Substitutions in a nanobody against a luciferase domain-containing protein

The nanobody covers a patch of a luciferase domain-containing protein from Streptosporangiaceae, made up of one face of a helix, the strands beside it and part of the N-terminal segment. Small hydrophobic side chains lie there among arginines and a lysine. All structures and outcomes here are computed: a model's assessment of the predicted interface decides each comparison, and nothing is measured.

Target sequence: MLSRWRPVRDDSNMAVRAHTSDRSTEGVANVAAQLVRWPDLALKRTRRGLGFRSGGREIVRMPGDHTAELLLTTAVIDRWARVLTDCRRVTPGRDAGWVTMTIEGKADADLFLSLVSVAIKVNQASR

Starting nanobody: EVQLVESGGGTVQPGGSLRLSCEVSGTNFTQAADGWDRQAPGKQRELVATIDRDGETDYADSVKGRFAISRDKDKNTVYLEMNNLKPEDTAVYYCDVLALDVTLDAVILSWGQGTQVTVSS

Co-folded model of the target and the binder:
């Protein structure tokens, strides 16, 4: 089930609200809500959707309602290659060092949040 | 619920300046980031400037060096200072806010009614 953003217009303002028939799923908007609370991340709107920066570097991208991208670095991807391949939920991204997840439920959301925690640490260690 | 009111638009000659303001109000949200979009007649909506909670800014290439976004947290107001305006800057300008809606437990993008900026001789 996909979450959808749909504008709602009123006389003084227009707002985009989460439009979903399945508010119990852990879509990107709910993952973003959790990440916003993390002190190490800053949310920003980009041309490609939502982004989160750690120490001024973008490490999370959310280009669609159920798609999230994460900068794990090539070193982590290589070290964890077997685990990531067996997972089947995490695939190589289009840019080096990035991976992509489709988030379709709580298990995906929890995995993604765990991977974001790793990404914060490894990108802080990388100078 | 977030409410946004833009003001400060108007008509200016090329090379002129304007300062747009956006008052942000409402309850049950935590404001995470602010921005300005614009939409010219017949064109798609364009992200012009953003400022995050740490004060880091980004700009579209077409406005870099001419526009400056800022936020006054005490007044809960976001500004866009526009200098050296050109005819291609003519558009409706929208203030936007990314906010955590605590009731929905979700990040929501909200924007106001817009304010017209016209640059013509």
């Amino acid at each position: 089930m996909l979450s959808r953003w749909r504008p709602v217009r009123d006389d003084s303002n227009m707002a985009v609200r989460a439009h979903t028939s399945d508010r119990s799923t852990e879509g990107v908007a709910n993952v973003a809500a959790q990440l916003v609370r993390w002190p190490d991340l800053a949310l920003k709107r980009t041309r490609r959707g939502l982004g989160f920066r750690s120490g001024g570097r973008e490490i999370v991208r959310m280009p669609g309602d159920h798609t999230a991208e994460l900068l794990l670095t090539t070193a982590v991807i290589d070290r964890w290659a077997r685990v990531l391949t067996d997972c089947r939920r995490v695939t190589p991204g289009r840019d080096a060092g990035w991976v992509t997840m489709t988030i379709e439920g709580k298990a995906d959301a929890d995995l993604f949040l765990s991977l974001v925690s790793v990404a914060i640490k490894v990108n802080q260690a990388s100078r | 619920e977030v409410q946004l009111v833009e003001s400060g638009g108007g008509t200016v000659q090329p090379g002129g300046s304007l300062r747009l303001s956006c008052e942000v109000s409402g309850t049950n949200f935590t404001q995470a980031a602010d921005g300005w979009d614009r939409q010219a007649p017949g064109k798609q909506r364009e992200l012009v400037a953003t400022i995050d909670r740490d004060g880091e800014t980004d700009y579209a290439d077409s406005v870099k060096g001419r526009f400056a976004i800022s936020r006054d947290k005490d007044k809960n107001t976001v500004y866009l200072e526009m200098n050296n305006l050109k005819p291609e800057d003519t558009a409706v300008y929208y203030c936007d806010v990314l906010a955590l809606d605590v009731t929905l437990d979700a990040v929501i993008l909200s924007w106001g009614q817009g304010t017209q900026v016209t640059v013509s001789s």

Residues are numbered sequentially along each chain, without an antibody numbering scheme. Every substitution is in the binder and is made on the best design so far.

Design 1. What does D52N do in CDR2? Result: It is predicted to destabilize the complex. Binder D52 rests against target A42 and K44, and with asparagine the model cannot place the nanobody reliably. The side chains are similar in size, so the negative charge probably matters beside this basic strand.

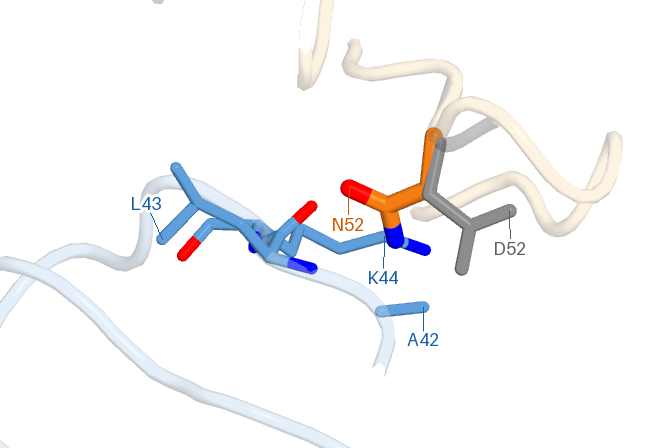
D52N laid onto the earlier pose near target A42, L43 and K44, with the old side chain gray, the new one orange and target residues blue. Here and below, any dashes link polar atoms that lie close in one sampled model; a bond that most other predictions lack is treated as absent in the text.

Design 2. How does R53V, in CDR2, fare? Result: It scores far below the starting design. Binder R53 hydrogen-bonds to the backbone of target V36, W38, P39 and L41, where the helix gives way to a loop. Valine is short and has no side-chain donors, which may explain why no dependable binding mode emerges.

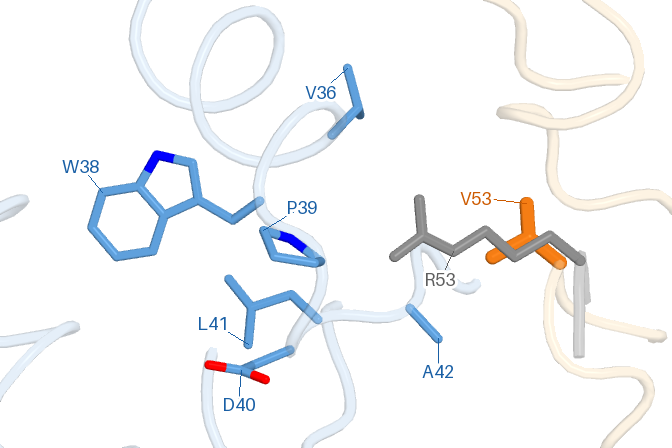
R53V beside target V36, W38, P39 and L41.

Design 3. What happens when A33V in CDR1 joins D52W and E56Q in CDR2? Result: The set is predicted to be highly damaging. Binder A33 grazes target L43 and K44, D52 lies against A42 and K44, and E56 makes a backbone hydrogen bond to K44. The variant's placement is uncertain. Added bulk and lost negative charge are both plausible causes, but no substitution is isolated.

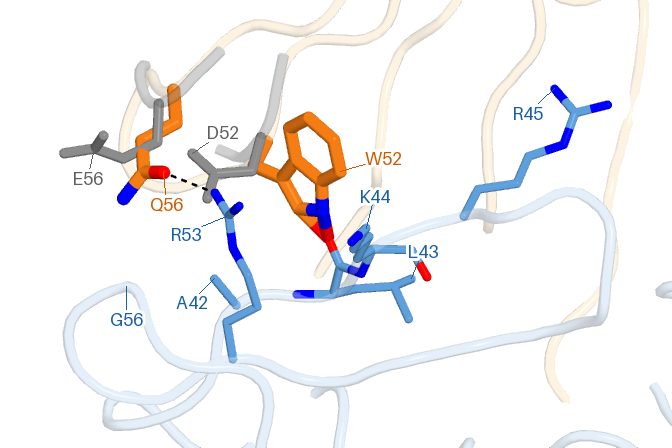
D52W and E56Q near target A42, K44, R45 and R53.

Design 4. What is the effect of R53Y? Result: Predicted binding weakens sharply, and the model finds no convincing arrangement. Tyrosine is large and can donate a hydrogen bond, yet fares poorly, as valine does. The target backbone from V36 to L41 seems to suit arginine's flexible reach and branched, charged tip.

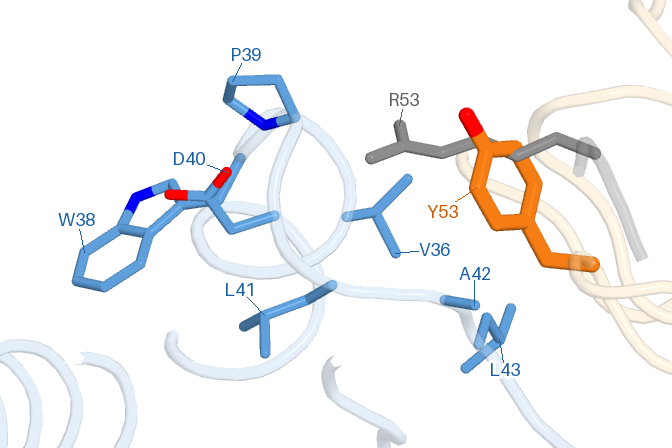
R53Y beside target V36, W38, P39 and L41.

Design 5. How do D54S in CDR2 and L100F and I108P in CDR3 act together? Result: They are predicted to destabilize the complex severely. Beforehand, binder D54 brushes target A42, L100 sits on A33 and R37 of the target helix, and I108 lies against target R17. Afterwards the docking is unresolved. Phenylalanine might crowd the helix or proline distort CDR3, but these effects cannot be separated.

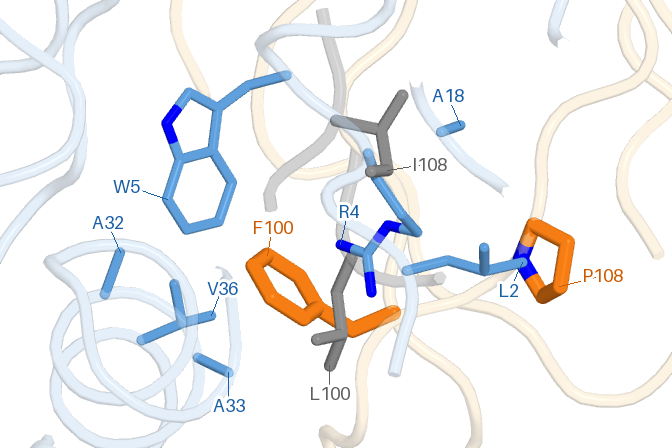
L100F and I108P, with target residues including W5, A18, A33 and V36.

Design 6. What comes of A32Q in CDR1, E56R in CDR2 and I108R in CDR3? Result: The combination is predicted to be advantageous and becomes the best design so far. The nanobody shifts on the target. Binder R108 leaves isoleucine's partner, target R17, to meet T20 and hydrogen-bond to the backbone of S21. Binder R56 lies against target R53 despite their like charges, and the backbone bond to K44 is gone. Binder Q32 touches target L43 more lightly than alanine does.

Elsewhere, binder D52 gains a salt bridge to target R53, binder T50 moves from target K44 to R45, and binder R53 loses its bond to target W38. The new polar contacts may drive the gain, though no single substitution can be credited. All three are carried forward.

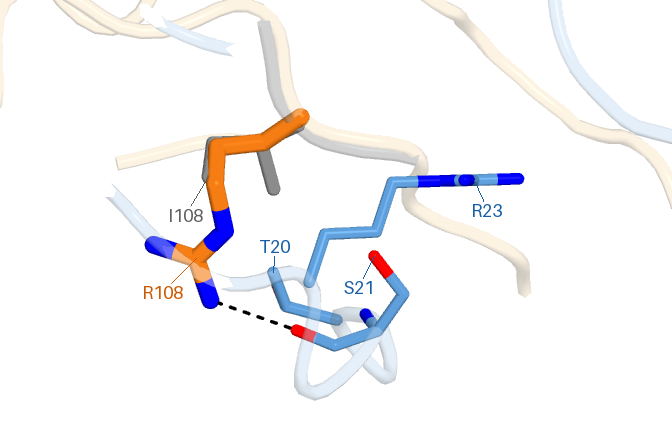
I108R near target T20, S21 and R23, with the old binder laid onto the new pose.

Design 7. What does D105V do in CDR3? Result: It scores far below the best design so far. Binder D105 forms a salt bridge with target R37 and hydrogen-bonds to target N30 through both backbone and side chain. Valine offers neither charge nor a polar side chain, a likely reason the model no longer settles on a placement.

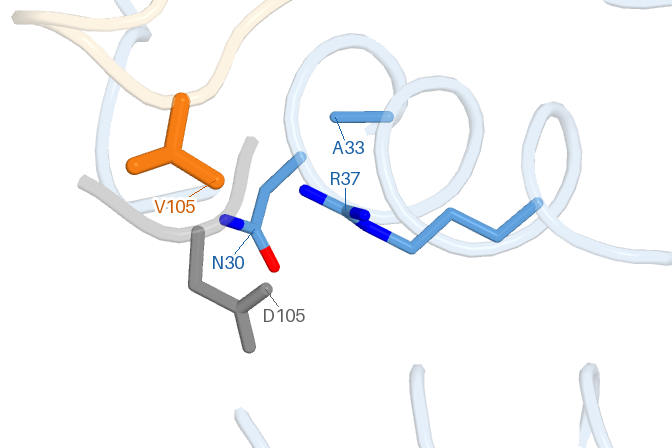
D105V facing target N30, A33 and R37.

Design 8. How does the set Q31I, R53M and V107K fare? Result: It is predicted to be very damaging, leaving no trustworthy pose. Binder Q31 in CDR1 has no consistent target partner, and binder R53 now only skims target V36. In CDR3, V107 nestles among target A32, A33, L43 and L50. A lysine charge would be expected to suit that hydrophobic patch poorly, although methionine at 53 may also contribute.

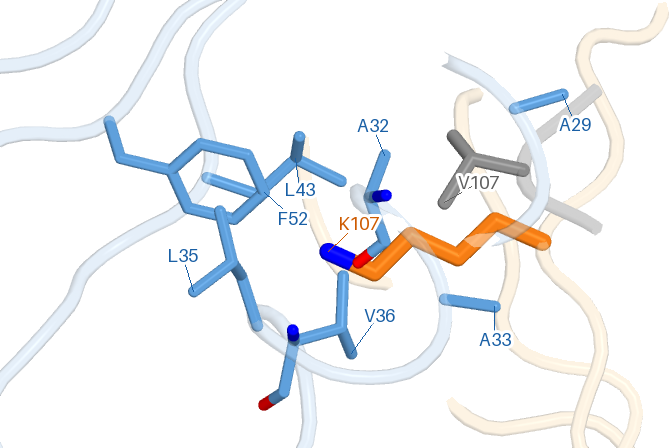
V107K laid onto the earlier pose near target A32, A33, L43 and L50.

Design 9. What follows from L98W, D105S and R108T, all in CDR3? Result: Together they are predicted to weaken binding greatly, and the variant cannot be positioned with confidence. Tryptophan may be too large where binder L98 fits against target L43, R45 and L50. Serine cannot keep the salt bridge to target R37, and threonine lacks arginine's reach toward target T20 and S21. Any of these could matter.

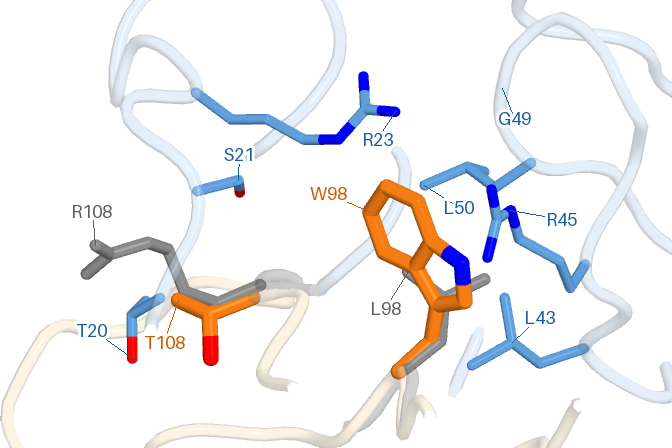
L98W and R108T laid onto the earlier pose near target T20, S21, L43, R45 and L50.

Design 10. What is the effect of D105N? Result: It scores below the best design so far. Binder N105 hydrogen-bonds to target R37, but the salt bridge and the bonds to target N30 are lost. Asparagine preserves aspartate's shape, so the charge itself appears useful.

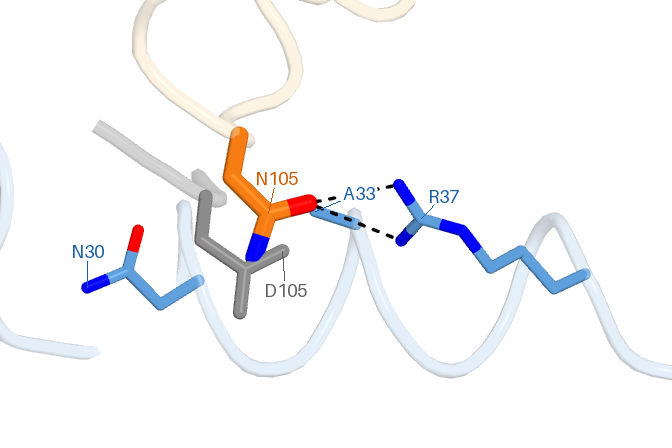
D105N facing target N30, A33 and R37.

Design 11. How does D105P fare? Result: It is predicted to destabilize the complex. Binder P105 keeps a backbone hydrogen bond to target N30 and rests on target A33, but cannot pair with R37. Valine, asparagine and proline all lack the negative charge, which fits their shared direction. The contacts do not explain why valine costs most.

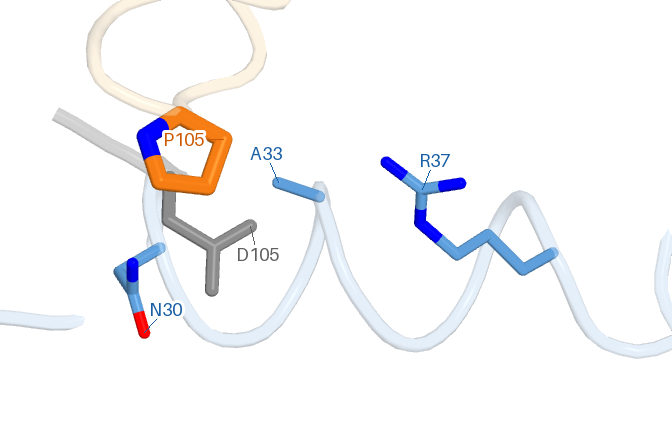
D105P facing target N30, A33 and R37.

Design 12. What does Q31I do alone? Result: It is predicted to be tolerated, scoring about level, and is not carried forward. Neither side chain holds a lasting contact with the target. Hydrogen bonds appear from binder R53 to target W38 and binder D105 to target Q34, while binder R108 and L109 each lose one to target S21. This outcome suggests that R53M, V107K or both account for the loss in design 8.

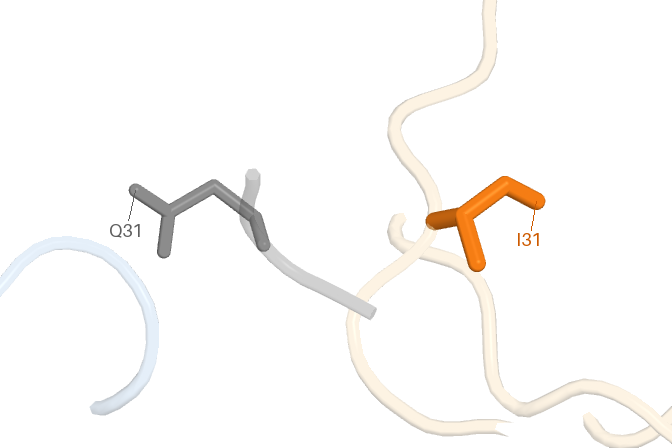
Q31I with the old binder laid onto the new pose and no target residue close enough to be drawn.

Design 13. What happens with T50F in CDR2 plus L100A and V107I in CDR3? Result: The design scores far below the best so far, with no reliable docking. Binder T50 lies against target R45, L100 against target A33, and V107 in the patch between helix and strands. Enlarging two side chains while trimming another may spoil a close fit, even though the CDR3 positions stay hydrophobic. Their separate effects are unknown.

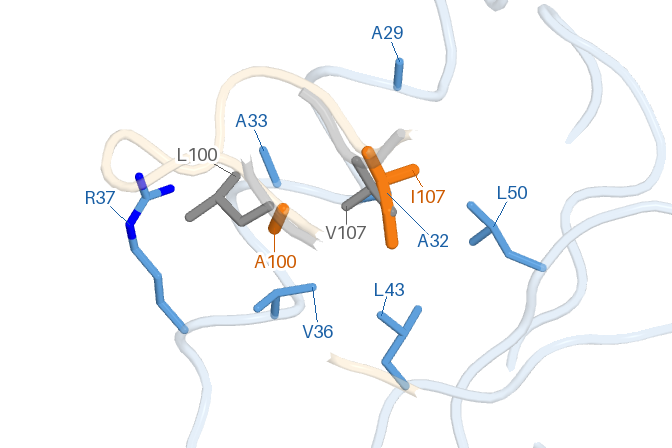
V107I and L100A laid onto the earlier pose near target A32, A33, L43 and L50.

Design 14. How do D105N, L109F and S110L combine in CDR3? Result: They are predicted to weaken binding. Binder N105 hydrogen-bonds to target N30 and R37 without a salt bridge. Binder F109 keeps leucine's contact with target R45 and adds W5, but loses the backbone bonds to S21, as does binder R108. Binder L110 grazes target V16, whereas serine hydrogen-bonds to T20. D105N is unfavorable alone, so the other two are not necessarily harmful, but they do not rescue it.

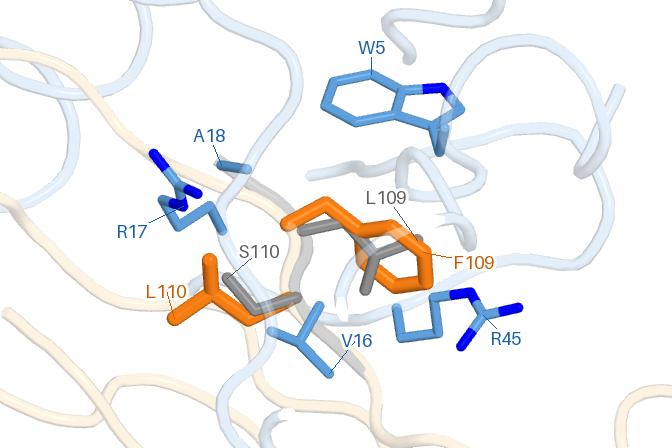
L109F and S110L near target W5, V16 and R45, with the old binder laid onto the new pose.

Design 15. What comes of Q31R and A33P in CDR1 with D52N in CDR2? Result: The complex is predicted to be strongly destabilized, and its geometry becomes uncertain. Binder Q31 has no regular partner, while proline could bend the loop where binder A33 brushes target L43 and K44. D52N removes the charge that pairs with target R53. That reading agrees with design 1, though this set does not isolate it.

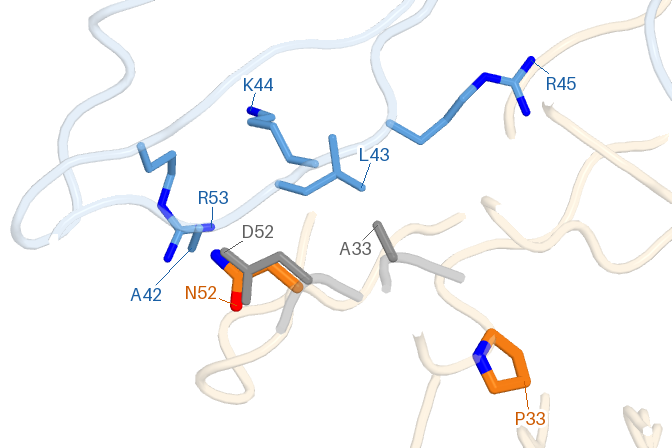
D52N and A33P laid onto the earlier pose near target L43, K44 and R53.

Design 16. What does D34L do in CDR1? Result: It is predicted to strengthen binding and is carried forward as the best design so far. Neither aspartate nor leucine touches the target consistently. The pose shifts, ending the like-charge approach of binder R56 to target R53, along with contacts from binder L4 to target A18 and binder A106 to target A29. Leucine may improve packing within the nanobody, but the contacts do not establish a cause.

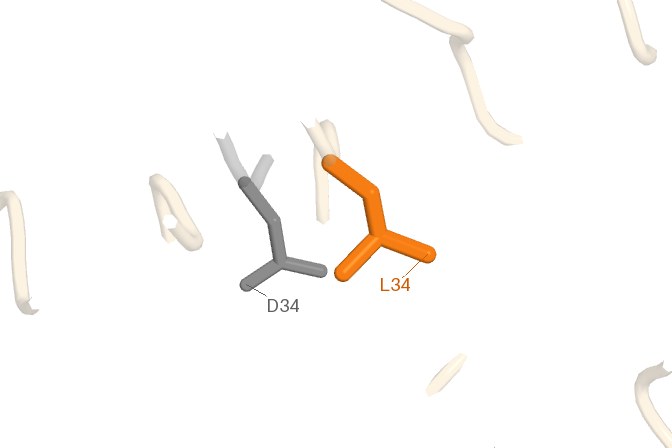
D34L, with no target residue close enough to be drawn.

Design 17. What is the effect of T30I in CDR1? Result: It scores below the best design so far and is dropped. Neither side chain has a steady target partner, yet the nanobody moves. Binder Q32 gains contact with target V36 and L43, and binder V107 with L43. Meanwhile binder T50 leaves target R45, and binder R53 loses its bond to the backbone of target P39. The effect appears indirect, perhaps through the shape of CDR1.

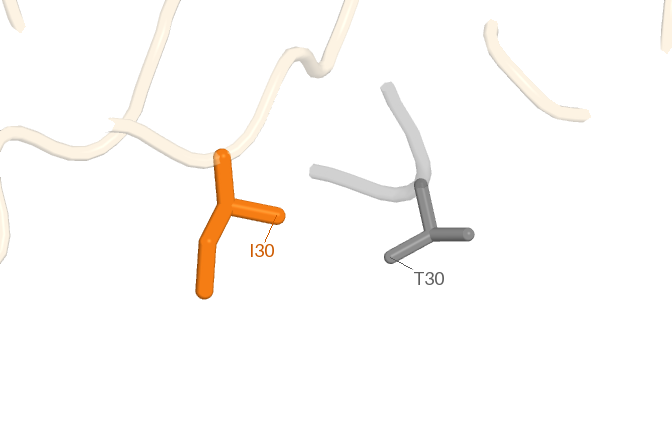
T30I with the old binder laid onto the new pose and no target residue close enough to be drawn.

The best overall is design 16, carrying A32Q, D34L, E56R and I108R. It scores far above the starting nanobody, although its predicted interface is only moderately confident.

Final nanobody: EVQLVESGGGTVQPGGSLRLSCEVSGTNFTQQALGWDRQAPGKQRELVATIDRDGRTDYADSVKGRFAISRDKDKNTVYLEMNNLKPEDTAVYYCDVLALDVTLDAVRLSWGQGTQVTVSS

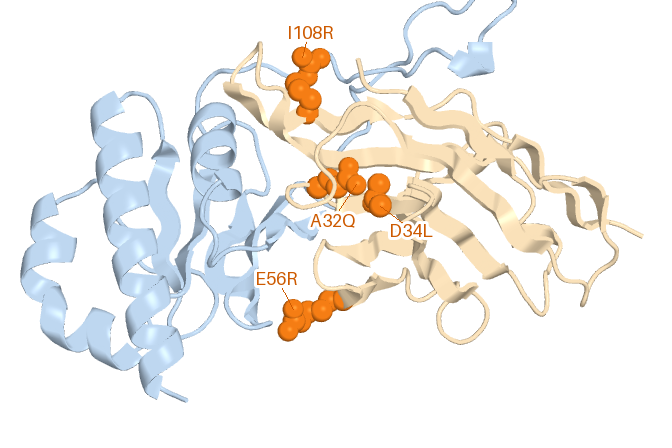
The whole final complex, with the target pale blue, the binder pale orange and side chains that differ from the start as orange spheres.

Against this target, the predictions favor acidic side chains opposite its arginines. Binder D105 pairs with target R37, and binder D52 and D58 with target R53. Binder D37 and D96 pair with target R45, though neither is varied here, nor is D58. The predictions also favor arginine at binder 53, where it hydrogen-bonds to the backbone of target P39 and L41.

Among these polar contacts sit aliphatic side chains: binder L98 on target L43, R45 and L50, binder L100 on target A33, V36 and R37, and binder V107 on target A32 and L50. Binder L109 and W111 cover the target's N-terminal segment. Leucine is preferred to aspartate at binder 34, apparently indirectly, while Q32, R56 and R108 are supported only as a group.

The predictions argue against neutralizing binder D52 or D105, replacing binder R53, or putting isoleucine at binder 30. Resizing or charging the hydrophobic CDR3 contacts also looks unfavorable, though that evidence comes only from combined substitutions.